The target is a PqqD family protein from Ignavibacteriales.

Target sequence: MAKKEKPVLNYLELTPVYIVDFIDEGGMVTVLEPKFKKEWLKKLLKPVMKHENLKVRLDEIGSATWRLINGERKVQDIVNELVRIFGEKIDPADLRTTKFLTGLMHHDYITFKELTKERKY

Starting minibinder: DDNEGVVEFGKDKSPSEDTYAKALAKDIDPEKIDLAIYLIEDTLEKYGDKIDEEDKILLELILYYLQ

Predicted structure:
Amino acid sequence: MAKKEKPVLNYLELTPVYIVDFIDEGGMVTVLEPKFKKEWLKKLLKPVMKHENLKVRLDEIGSATWRLINGERKVQDIVNELVRIFGEKIDPADLRTTKFLTGLMHHDYITFKELTKERKY
Amino acid sequence: DDNEGVVEFGKDKSPSEDTYAKALAKDIDPEKIDLAIYLIEDTLEKYGDKIDEEDKILLELILYYLQ
Repeated sequence: MAKKEKPVLNYLELTPVYIVDFIDEGGMVTVLEPKFKKEWLKKLLKPVMKHENLKVRLDEIGSATWRLINGERKVQDIVNELVRIFGEKIDPADLRTTKFLTGLMHHDYITFKELTKERKY
Repeated sequence: DDNEGVVEFGKDKSPSEDTYAKALAKDIDPEKIDLAIYLIEDTLEKYGDKIDEEDKILLELILYYLQ
């Protein structure tokens, strides 16, 4: 029973959503990564810091990937659109796209709707 | 001010805690370095046993790079 209640989700069926701010300038995306994730560290050091956020620029393909995240597209849909736009330039598209999105998740730039529901946040 | 990083599609590289601490120390306002040292040292003295080890190490590394 318990082993069948939560099967491993197919990564391509997950739905990414943004959880940080960003700037879109002519299709090139700059993610605004907070320097501090913990509020107490932010309050301690913000008064002495020059900048609140680290600006993280995405390249052309990374920016296109980011802009396809709309809270409705599954990873598979994003992969399909990237292949349509870039063709063989992004081969192997499934692997590269999922690796990129996993990195974004590890940096807390995105999450997935399906995982957020299960975490009860 | 070039406070930014670049991420390429299909690549991901997380900085070490040492690299992160060094970058934070460099972003401290030069006119406020003495204040930053005071705030960090005061926090470590008063709360060092109560904060997460990772945060304590981060503050100690920042302090190291400020001196």

All structures and binding effects here are computed, and only experiments could confirm them.

## Positions 28 and 58

Binder I28 rests against target V48 and M49, while binder L58 makes no lasting contact. Which way do I28→E and L58→I shift affinity?

Downward, by prediction, and the mutant has no reliable pose. A charge beside two nonpolar side chains may be costly, though either replacement could be responsible.

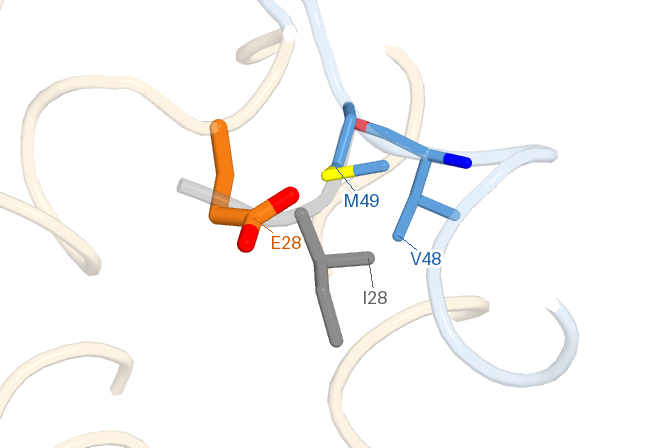
I28→E near target V48 and M49, with the old side chain gray, the new one orange and target residues blue. Each close-up shows one of several predicted models, with close polar atoms joined by dashes; only those that persist from model to model count as bonds in the text.

## Positions 4 and 27

Binder E4 grazes target L54 and K55. Binder D27 forms a salt bridge with target K35, hydrogen-bonds to K50 and H51, and touches M49. Should I worry about E4→F with D27→Y?

Yes, binding is predicted to worsen, with no dependable pose. Losing the aspartate's polar network is a plausible cause.

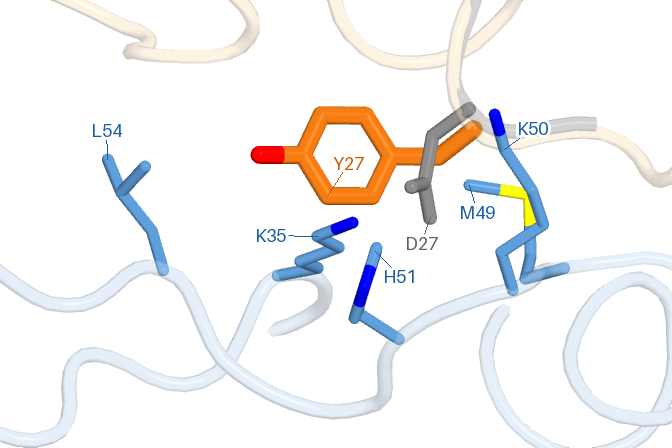
D27→Y overlaid on the earlier pose, near target K35, M49, K50 and H51.

## Position 4

With binder E4 only brushing target L54 and K55, where does E4→P land relative to the current lead?

About on par in predicted binding, so it is not kept. Proline meets target V56, but this loop contact apparently adds little.

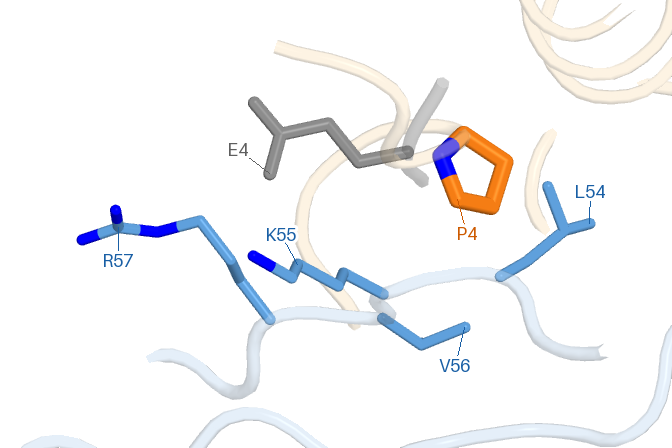
E4→P beside target L54, K55, V56 and R57.

## Position 12

Binder D12 sits in a loop without a stable target contact. Does D12→E favour complex formation?

The prediction is essentially unchanged, and D12 stays. The longer acid only skims target K99, probably too lightly to matter.

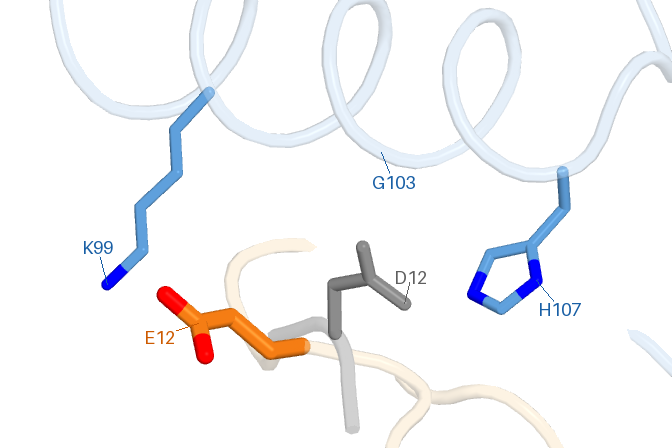
D12→E near target K99, G103 and H107.

## Positions 1 and 8

Binder D1 has no lasting contact, and binder E8 grazes target D59 and F100. How does affinity move with D1→W and E8→N?

It likely drops, and no reliable pose emerges. The sparse original contacts do not explain why.

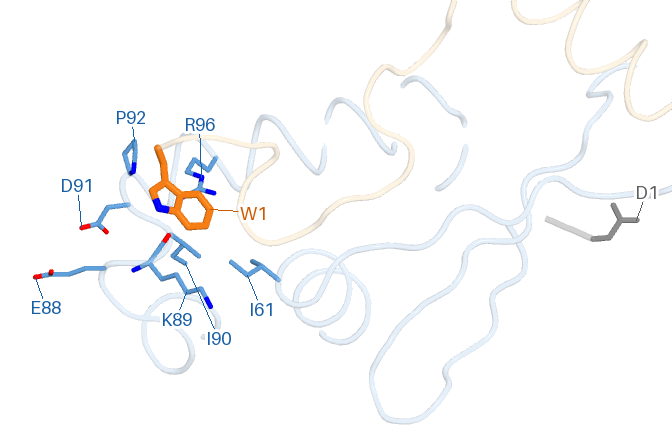
D1→W overlaid on the earlier pose, near target I61, I90 and R96.

## Position 24

Binder L24, in the first helix, lies against target K35, F36 and M49. Could L24→K wreck binding?

No, it is predicted to enhance it, and this mutant becomes the current lead. Lysine keeps touching target K35 and hydrogen-bonds to its backbone, which a leucine side chain cannot do. The pose also shifts, with the binder's strand gaining a backbone bond to target K55 and losing those to D59. Either effect may contribute.

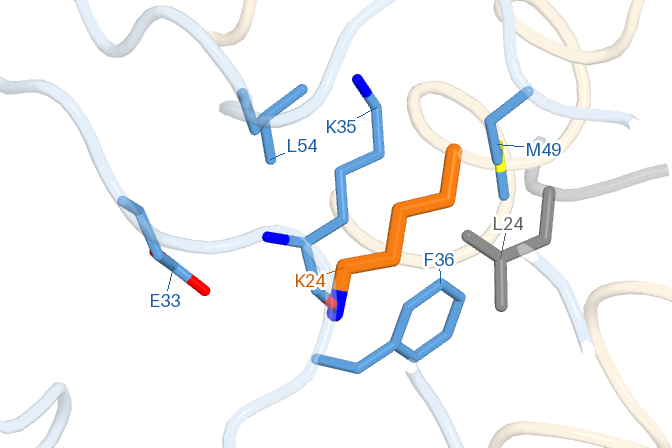
L24→K beside target E33, K35, F36 and M49.

## Positions 8 and 35

Binder E8 now leans on target R57, and binder L35 on target V48. Where does a mutant with E8→P and L35→Y land?

Below the current lead in predicted binding. Tyrosine still meets target V48, but the pose shifts and binder V7 loses its backbone bond to target K55. Proline lacks a backbone NH and may disturb the strand.

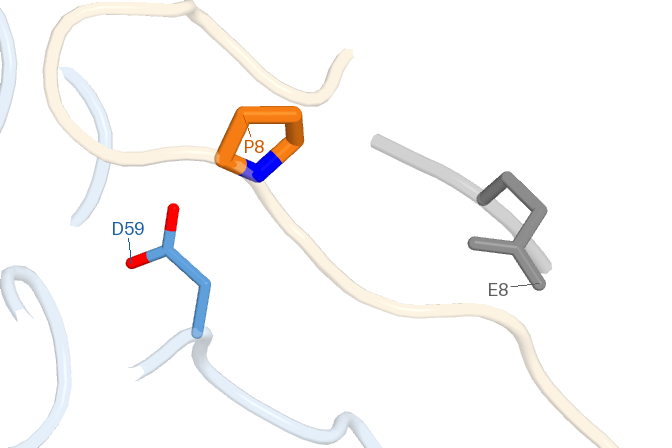
E8→P near target D59, with the old binder overlaid on the new pose.

## Positions 28 and 52

Binder I28 touches target V48 and M49, and binder D52 pairs with target K38. Is the complex favoured by I28→L and D52→E?

It is disfavoured in the model. Both new residues keep the same partners, so the contacts leave the decline unexplained.

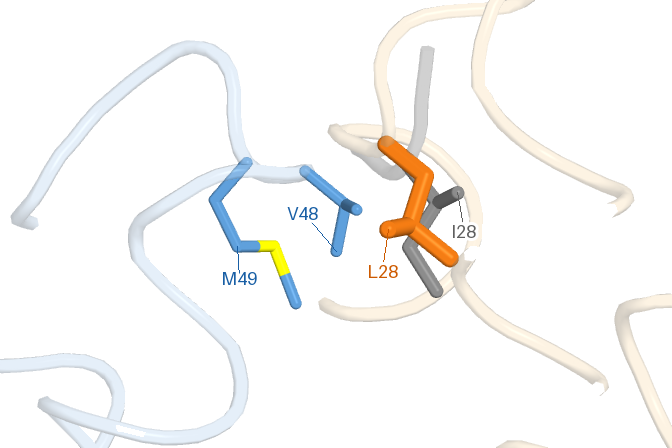
I28→L beside target V48 and M49.

## Positions 11 and 28

Binder K11 touches target I61 and R96, with a backbone bond to D59. Binder I28 sits against target V48 and M49. Which way do K11→Y and I28→V move affinity?

Upward, by prediction, and both carry forward. Tyrosine keeps the earlier contacts, adds target G62, T65, I90, T97 and F100, and hydrogen-bonds to both threonines. Valine retains only target M49. A ring with a polar tip seems to suit this largely nonpolar pocket, though the two replacements are not tested separately.

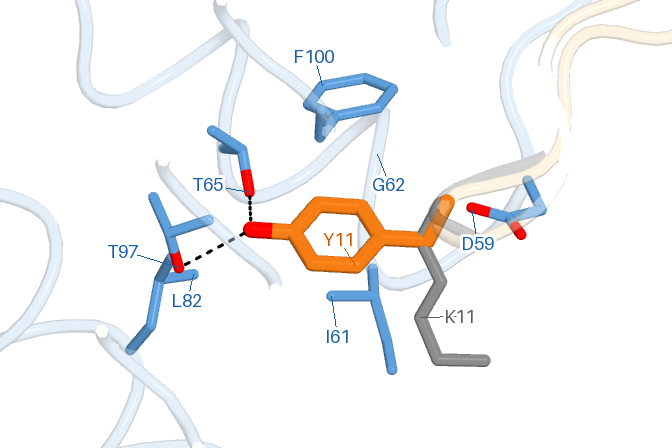
K11→Y among target D59, I61, G62, T65, T97 and F100.

## Positions 11 and 27

Binder Y11 fills that pocket, and binder D27 bonds to target K35, K50 and H51. Are Y11→D and D27→V cause for concern?

Yes, predicted binding is far worse, with no trustworthy pose. The mutant trades a pocket-filling ring for a small acid and removes a salt bridge, and either might be damaging.

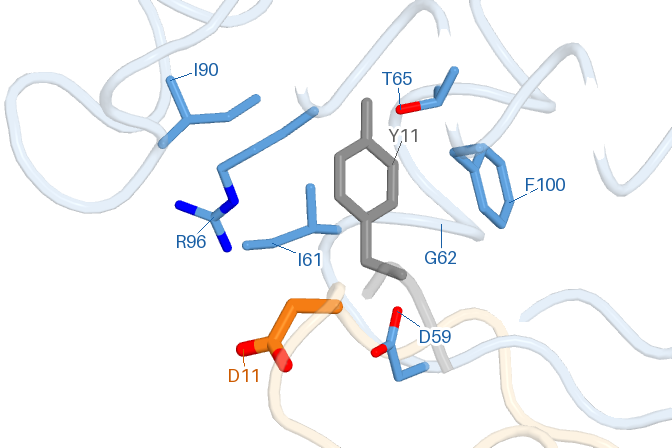
Y11→D overlaid on the earlier pose, near target I61, T65, R96 and F100.

## Positions 11 and 59

Binder Y11 hydrogen-bonds to target T65 and T97, while binder L59 rests on target W40 and L41. How does Y11→F with L59→A compare with the current lead?

It falls below it in predicted binding. Phenylalanine stays in the pocket without the threonine hydrogen bonds, and alanine makes no lasting contact. Both losses could matter.

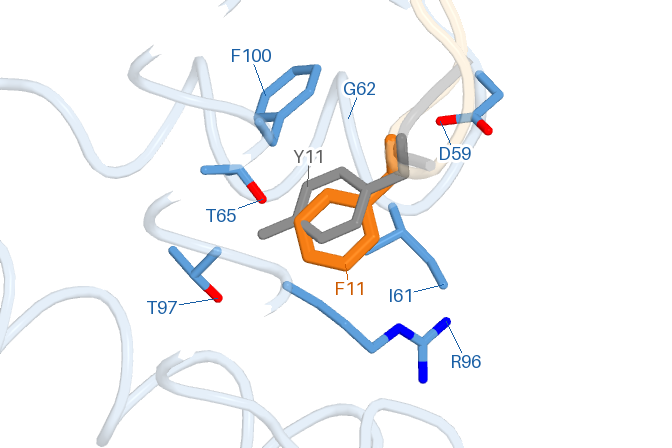
Y11→F among target I61, T65, R96, T97 and F100.

## Position 27

Binder D27 pairs with target K35 and hydrogen-bonds to K50 and H51. Does D27→I favour or disfavour the complex?

It strongly disfavours it in the model. Isoleucine touches target K35, M49 and H51 and keeps the backbone bond to K50, but loses the salt bridge and the other hydrogen bonds. This lone replacement suggests that packing cannot substitute for the acid, consistent with the tyrosine and valine mutants.

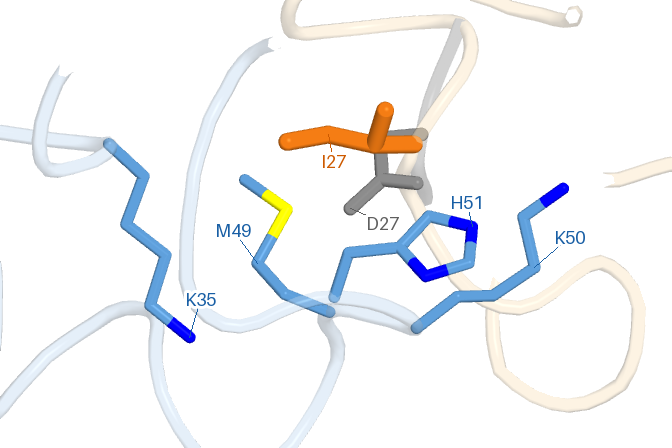
D27→I beside target K35, M49, K50 and H51.

## Position 59

Binder L59, in the third helix, contacts target W40 and L41. What does L59→W do to affinity?

It likely lowers it. Tryptophan meets target F36 and L45 instead, and binder L39 loses target L44. The large ring may fit poorly between the helices.

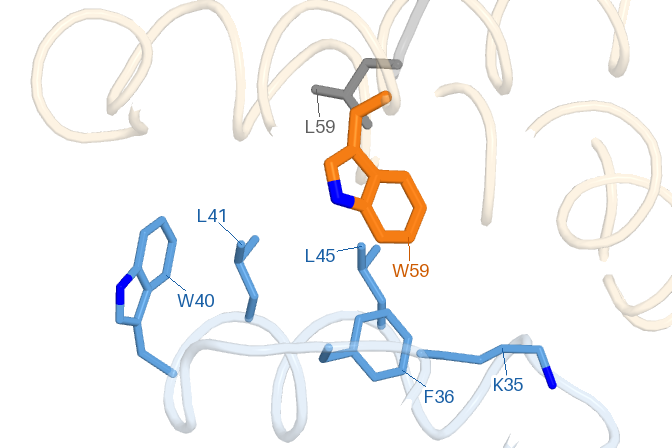
L59→W near target F36, W40, L41 and L45.

## Positions 11 and 24

Binder Y11 occupies the pocket by target T65 and T97, and binder K24 bonds to the backbone of target K35. Might Y11→K and K24→L spoil binding?

Yes, it is predicted to be much weaker. With both starting residues restored, the pose shifts, K11 merely brushes target K99, and L24 touches target K35 and F36 without the hydrogen bond. Undoing both interactions probably explains the fall.

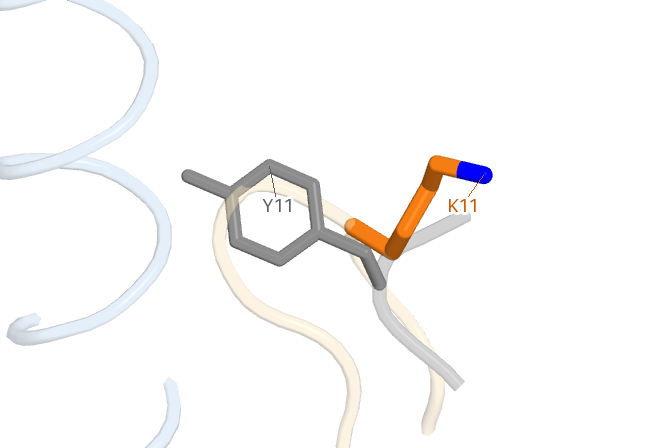
Y11→K with the old binder overlaid on the new pose, and no target residue close enough to draw.

## Positions 20 and 47

Binder Y20 touches target E33 and L54 and hydrogen-bonds to H107 and Y109. Binder Y47 has no stable contact. Where do Y20→K and Y47→I place the mutant?

Above the current lead in predicted binding, so both are kept. Lysine preserves those hydrogen bonds and adds a salt bridge to target E33, while isoleucine reaches target W40. Charge pairing and nonpolar packing may each help.

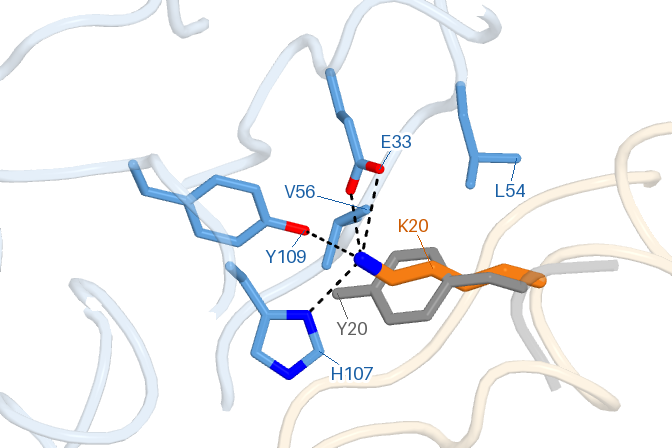
Y20→K beside target E33, L54, H107 and Y109.

## Positions 23 and 55

Binder A23 grazes target L54. Binder D55 forms a salt bridge with target K38 and touches L41. Is complex formation favoured by A23→S and D55→V?

It is predicted to be heavily disfavoured, with no reliable pose. The lost charge pair is a likely cause, though serine may also weaken its helix.

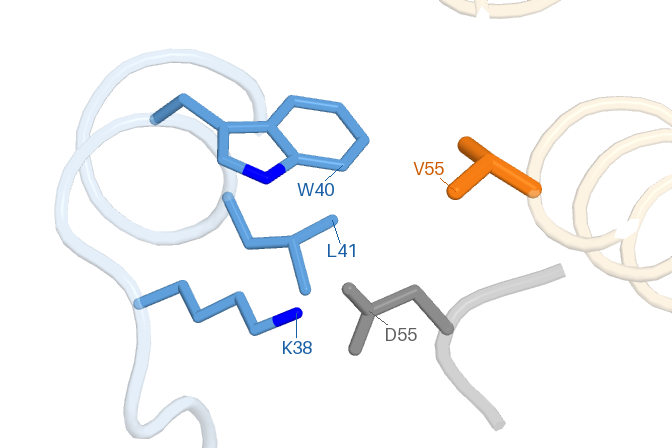
D55→V overlaid on the earlier pose, near target K38, W40 and L41.

## What does this target want from a binder?

The best design carries K11→Y, Y20→K, L24→K, I28→V and Y47→I. It has a confidently modelled interface and far better predicted binding than the start.

Final sequence: DDNEGVVEFGYDKSPSEDTKAKAKAKDVDPEKIDLAIYLIEDTLEKIGDKIDEEDKILLELILYYLQ

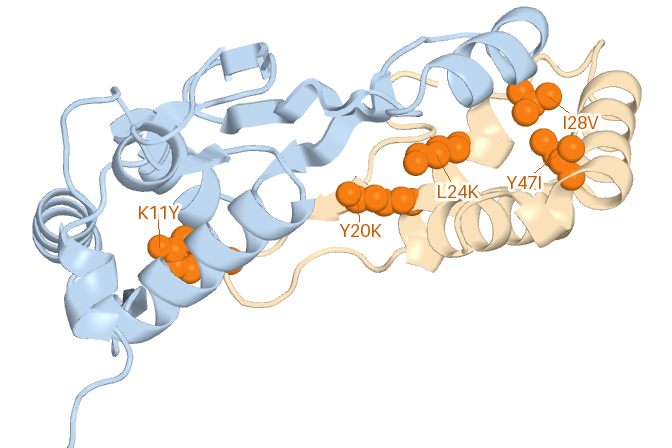
The final complex, with the target pale blue, the binder pale orange and the changed side chains as orange spheres.

The predictions favour a binder strand that pairs with the backbone of target K55, R57 and D59, using V7 and F9, neither of them varied here, for nonpolar packing. Just beyond it, they favour tyrosine at binder position 11, whose hydroxyl can reach target T65 and T97.

Polar groups appear to work best with specific partners. Binder K20 pairs with target E33, K24 bonds to the backbone of target K35, and D27 engages target K35, K50 and H51. Binder D52 and D55 both meet target K38. Moderately sized nonpolar side chains, including binder V28, L35, I47 and L59, cover the target surface from W40 to M49.

The clearest thing to avoid is a nonpolar residue at binder position 27, and tryptophan at 59 also lowers predicted binding. Removing the acid at 55, replacing tyrosine at 11 and putting proline in the strand look risky too, although that evidence comes only from paired replacements.